The target is a carboxymethylenebutenolidase homolog from flowering plants, possibly one domain of the full protein.

Target sequence: MAELEQWLATQTLERVAKDIDTCAKWLMDEFAAAGISKKLGIIGFCFGGGRLIEALARDYDREYFGTGVCFYGTSVDPSLGSRIKAPVLFIAGDNDPLCPLSVLEEIEKKIEGSRLAIYLGRKHGFAHRPDSQEEDADAEDAFTAMRNWLHDALLVNDDSVL

Starting design, a 93-residue minibinder: SHLTITPTQIGRGLYRFTVDITPDDEDLADDSDEGDTRRRMRELRAALPEVARIAEAQFGSDENGPLFRIQKAELSKNPQGNLRVDINVVAYN

Modelled complex:
């Protein structure tokens, strides 16, 4: 029973990985066809945060992704940080047992140009499921930080002004 | 570790305290990934009370508690490769 469930979970992760990589290739082919020389950003929440880190590591040679934003990523493998070139913004609360800050700090320090933003008193899911006026403000701040991060990482070096 | 704390007002009622941390030799004795992570987390835990103390002196308290809150801490590397913590404080006055 446990062995079958583990095997099925492995199949699910492999399918998600293949879908992410296939979508990234499709988008980059569309950029190339349109004469666009920009990179992709990837955003992941919770489970999707762990998948985002894996996708960025697989993208080492392709360099399709120019940046990532990881909201309280679960099952993040910090050893992958040495295989990631794209800078990552990590967003998490300090009251989140599903996303230990020490894991995020370990991977953040390995990825050049990255940042870890820790929202004090916030729990898992605070940015997409806020429960109070202060939590609403912190969610808004987190999404503003994401927008600024994506803008700076993907749009600032637009050569169209040459 | 030595802490250098530089306050900057970045908006109405919003202050950023930039904490630059210079480790001493004792802090660097365990250079494994796990030891480095423990040190950086210890440094974060040390920085937050210091910023809270400065914010309390500047913004004060009333019968409901402090007239500020610490919103977030952003961890990054300074140019020397050491930990930098940017701590945002929201003042209510």
């Amino acid at each position: 029973m446990a062995e079958l469930e583990q095997w099925l979970a492995t199949q699910t992760l492999e399918r998600v990985a293949k879908d992410i990589d296939t979508c990234a290739k499709w988008l980059m082919d569309e950029f190339a066809a349109a004469g666009i020389s920009k990179k992709l950003g990837i955003i992941g929440f919770c489970f999707g945060g762990g998948r985002l880190i894996e996708a960025l590591a697989r993208d080492y040679d392709r360099e399709y992704f120019g940046t990532g934003v990881c909201f309280y990523g679960t099952s993040v493998d910090p050893s992958l940080g040495s295989r990631i070139k794209a800078p990552v913004l990590f967003i998490a609360g300090d009251n989140d047992p599903l996303c230990p800050l020490s894991v995020l700090e370990e991977i953040e320090k390995k990825i050049e140009g990255s940042r870890l933003a820790i929202y004090l008193g916030r729990k898992h899911g605070f940015a997409h499921r806020p429960d109070s006026q202060e939590e609403d403000a912190d969610a808004e701040d987190a999404f503003t930080a994401m927008r600024n991060w994506l803008h700076d990482a993907l749009l600032v070096n637009d050569d169209s002004v040459l | 570790s030595h802490l250098t704390i530089t306050p900057t007002q970045i908006g109405r009622g919003l202050y950023r305290f930039t904490v630059d941390i210079t480790p001493d030799d004792e802090d660097l004795a365990d250079d494994s990934d796990e030891g480095d992570t423990r040190r950086r987390m210890r440094e974060l835990r040390a920085a937050l009370p210091e910023v809270a103390r400065i914010a309390e002196a500047q913004f004060g308290s009333d019968e409901n508690g402090p007239l500020f809150r610490i919103q977030k801490a952003e961890l990054s590397k300074n140019p020397q490769g050491n930990l930098r913590v940017d701590i945002n404080v929201v003042a209510y006055n």

The site spans the target's strand R115 to Y119, the adjoining L120, and nearby charged helix residues, including E105, K109, D138 and D141. The binder's third strand pairs with that strand, while its first helix lies against E105 and K109. All structures and outcomes here are computed predictions, not measurements.

Each candidate makes replacements in the binder and is compared with the incumbent, the best design so far.

How does T4->D + P49->A alter the interaction with the target?

Result: The interaction is predicted to be enhanced, and this candidate becomes the incumbent. Neither position, in the first strand and first helix respectively, holds a steady target contact before or after. Elsewhere, binder K77 gains a salt bridge to target E112, and binder D33 loses a backbone hydrogen bond to target K109. Removing a proline may steady the helix, but neither replacement can be credited alone.

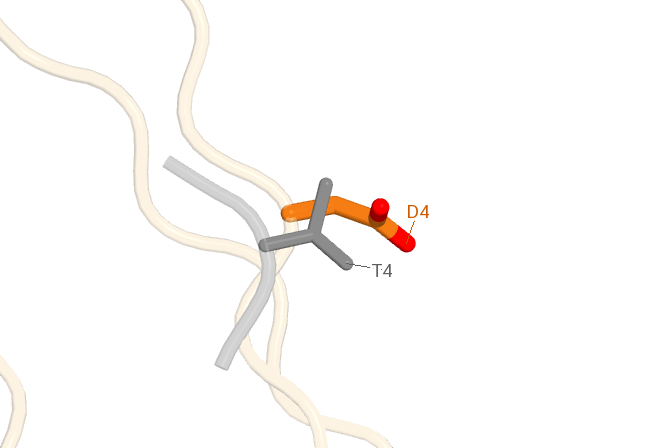
T4->D, with no target residue near enough to draw; close-ups show old side chains in gray, new ones in orange and target residues in blue. Each close-up shows one of several predicted models, with close polar atoms joined by dashes; the text counts only contacts that most of the models share.

If T37->V + K72->S were built, would it beat the incumbent?

Result: Probably not; it is predicted to fall short. Helix position 37 only grazes the target either way. On the pairing strand, S72 still rests against target Y119 but loses lysine's salt bridge to target D141, a plausible cause.

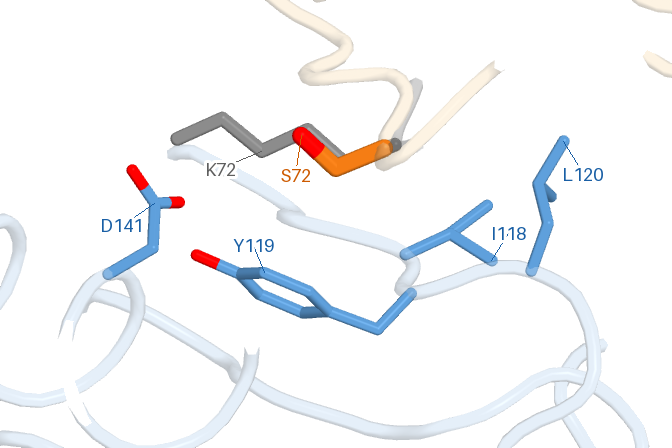
K72->S with target I118, Y119, L120 and D141.

Would D36->G count as an affinity-maturing change?

Result: No, predicted affinity stays about flat. The helix gives up its salt bridge from D36 to target K109, while binder D33 regains its backbone hydrogen bond there. The bridge seems dispensable.

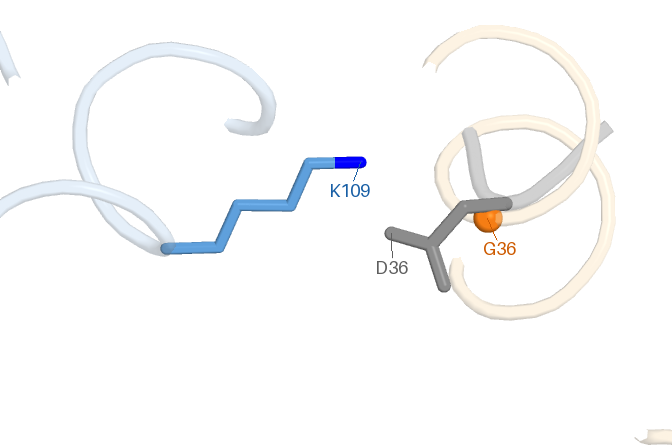
D36->G with target K109.

What does D36->N do to the interaction?

Result: It leaves the modelled interaction essentially unaltered. Neutral asparagine only brushes target K109, while binder D33 hydrogen-bonds to K109 and forms a salt bridge with target K110. A neighbouring acid may be compensating.

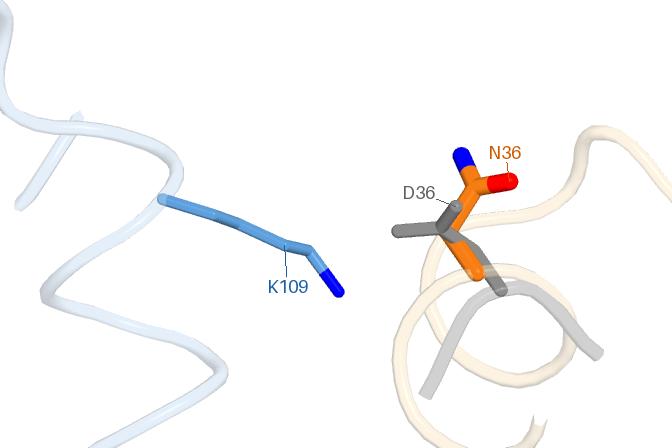
D36->N with target K109.

Would a binder with R69->S + A73->I outdo the incumbent?

Result: Probably not; weaker binding is expected. On the pairing strand, I73 keeps the backbone hydrogen bond to target I118 and adds contact with target L120. Serine loses both arginine's salt bridge to target D138 and its unfavorable closeness to target R122, and binder Q71 stops hydrogen-bonding to D138. Losing hold of that acid may outweigh the gains.

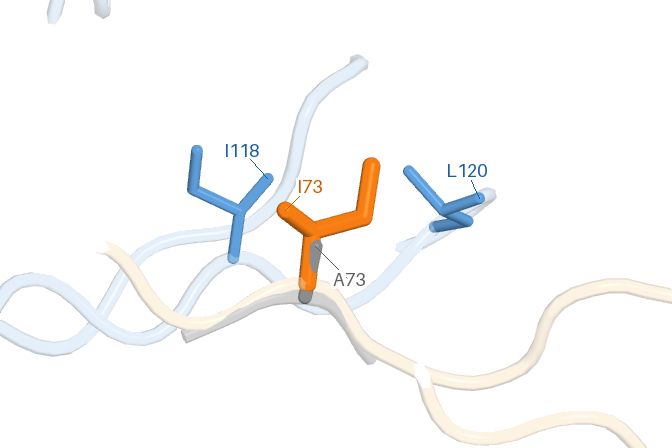
A73->I with target I118 and L120.

Does L44->M mature affinity?

Result: No, computed affinity is about the same. Leucine and methionine at this helix position both make only glancing contact with target I118, so the interface hardly changes.

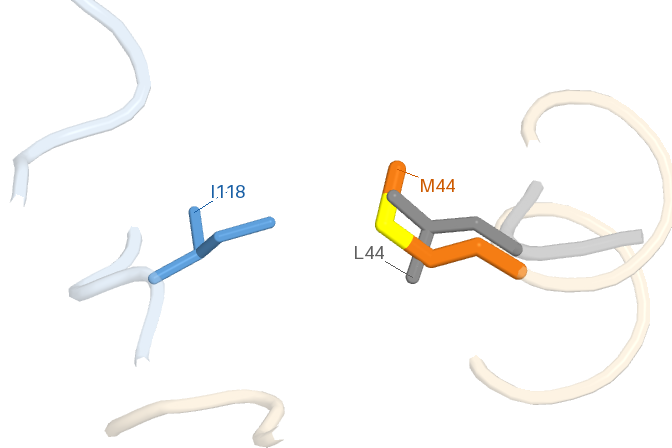
L44->M with target I118.

How does A73->M + E74->S affect the interaction?

Result: The predicted interaction is greatly diminished. M73 keeps the backbone bond and adds packing against target I118. S74 still touches target R115 but loses glutamate's contact with target A117. Removing an acid beside R115 may hurt, though the contacts do not explain so large a drop.

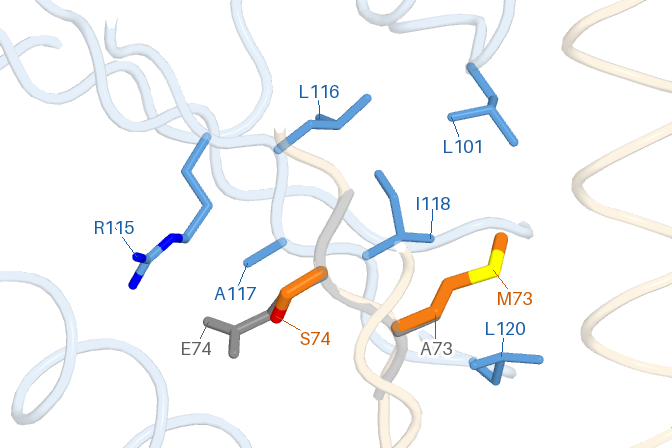
A73->M + E74->S with target R115, L116, A117, I118 and L120.

Assuming E74->F were made, would it bind better than the incumbent?

Result: Probably not; it falls short in the model. Phenylalanine lies against target R115 and A117 as glutamate does, but binder L75 loses its packing with target L116, and binder K77 its bridge to target E112. A bulky, uncharged ring may unsettle this end of the strand.

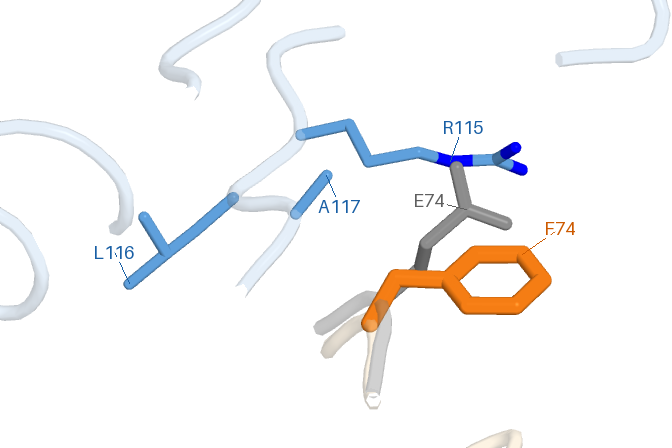
E74->F with target R115, L116 and A117.

Is R40->E + K72->F an affinity-maturing change?

Result: No, it sharply erodes predicted affinity. Helix residue R40 bridges to target E105 and E108; glutamate bridges to target K109 instead and puts negative charge beside E105. F72 keeps contact with target Y119 but cannot pair with target D141. Either change could be responsible.

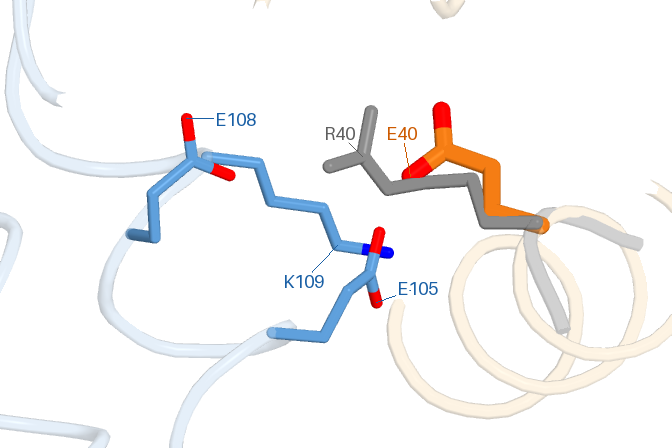
R40->E with target E105, E108 and K109.

How does A73->Y + E74->D change the interaction?

Result: The computed interaction is about unaltered. Y73 keeps the backbone bond and covers target I118 and L120, while D74 retains glutamate's contacts and adds a salt bridge to target R115. Binder R40 and K77 lose their bridges to target E105 and E112, perhaps cancelling the gains. Bulk at 73 seems tolerable, at least with an acid at 74.

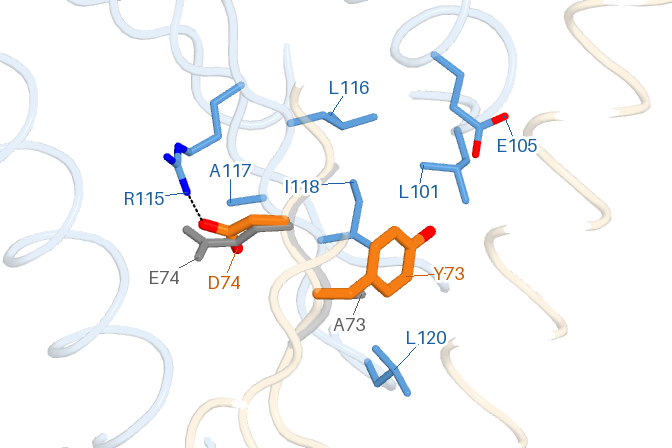
A73->Y + E74->D with target R115, A117, I118 and L120.

Would the R40->Y variant beat the incumbent?

Result: Probably not; they are predicted to be even. Tyrosine stays against target E105 but gives up arginine's salt bridges and its contact with target K109. Those bridges appear optional, so the earlier drop with R40->E more likely reflects charge repulsion or the accompanying loss of K72.

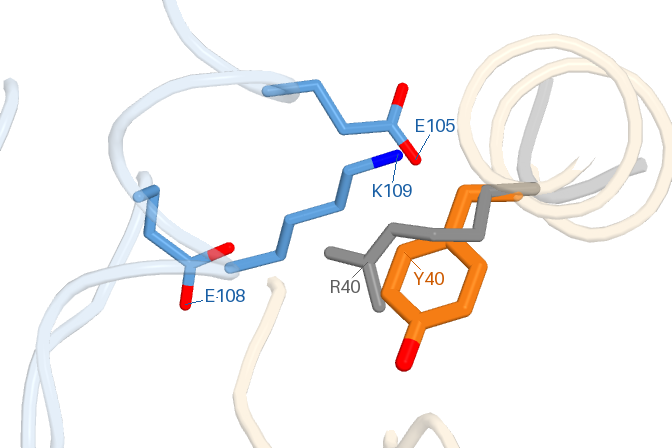
R40->Y with target E105, E108 and K109.

Would I70->Y be considered affinity-maturing?

Result: No, modelled affinity erodes steeply. Both side chains contact target L120, but with tyrosine the neighbouring binder Q71 loses its hydrogen bond to target D138. The ring may fit poorly where compact, branched isoleucine suits the strand.

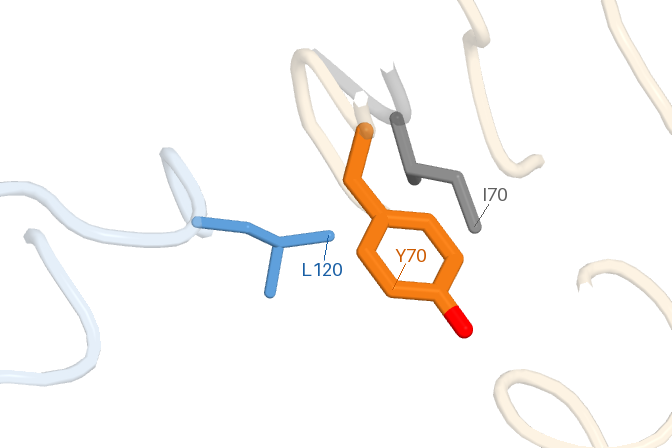
I70->Y with target L120.

What is the effect of L75->M + K77->E on the interaction?

Result: It is expected to remain much the same. M75 keeps the strand's backbone bond and packing with target L116, and also reaches target E105 and I118. E77 loses lysine's bridge to target E112 and finds no steady partner. The two effects may offset, or both may be small.

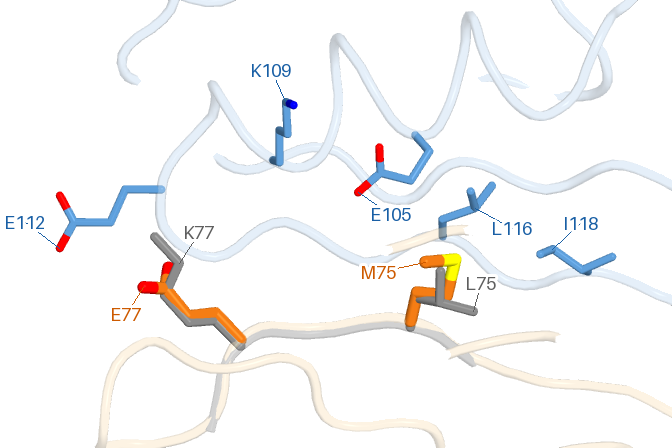
L75->M + K77->E with target E105, E112, L116 and I118.

If built, would I70->F + K72->L surpass the incumbent?

Result: Probably not; it is predicted to fall far short. F70 still contacts target L120, and binder Q71 again loses its bond to target D138. L72 spreads over target A117, I118 and Y119 but forfeits the bridge to D141. The ring at 70 may suffice to explain the drop, as tyrosine there suggests.

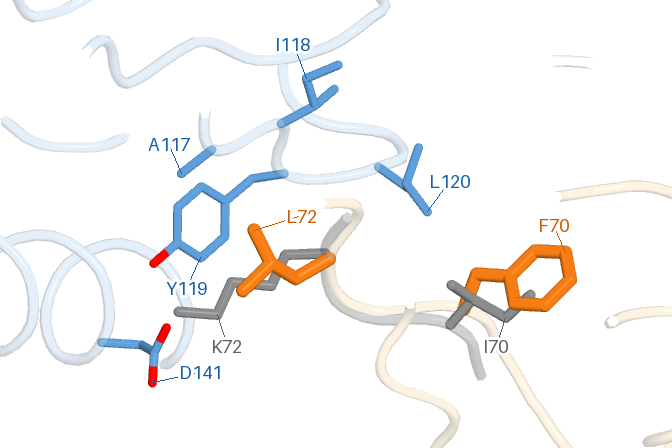
I70->F + K72->L with target A117, I118, Y119, L120 and D141.

Does L44->Y qualify as an affinity-maturing change?

Result: Yes, it matures predicted affinity and becomes the incumbent. Where leucine only skims target I118, tyrosine packs against it. Binder L48 and L75 also settle onto target L120 and I118, respectively. The broad ring probably fills space between the helix and this hydrophobic patch that leucine and methionine leave open.

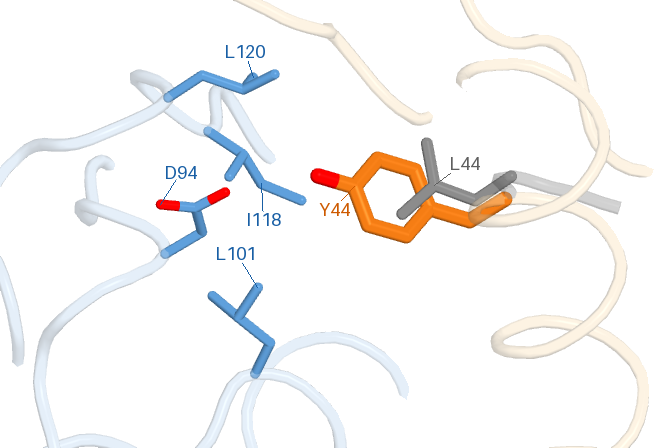
L44->Y with target D94, L101, I118 and L120.

The best design carries T4->D + P49->A + L44->Y. It is predicted to bind far better than the start, with a confidently modelled interface.

Final sequence: SHLDITPTQIGRGLYRFTVDITPDDEDLADDSDEGDTRRRMREYRAALAEVARIAEAQFGSDENGPLFRIQKAELSKNPQGNLRVDINVVAYN

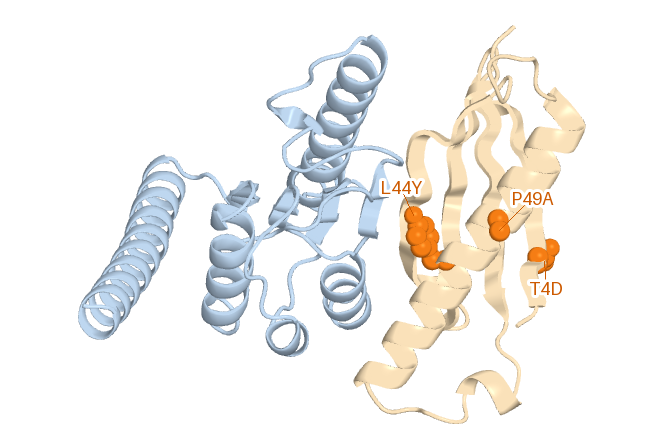
The final complex, with the target pale blue, the binder pale orange and side chains differing from the start as orange spheres.

For this target, the predictions favor a binder strand whose residues 71, 73 and 75 form backbone hydrogen bonds with target L120, I118 and L116. They favor hydrophobic cover for those target side chains: tyrosine at binder 44, isoleucine at 70, and leucines at 48 and 75.

Around that core, they favor an acid at binder 74 near target R115, and Q71 bonded to target D138. Binder R69 and K72, facing target D138 and D141, look worth keeping, though each is replaced only alongside another residue. The helix's salt bridges from 36 and 40 matter less. Avoid aromatic rings at 70, phenylalanine at 74 and, more tentatively, an acid at 40 facing target E105.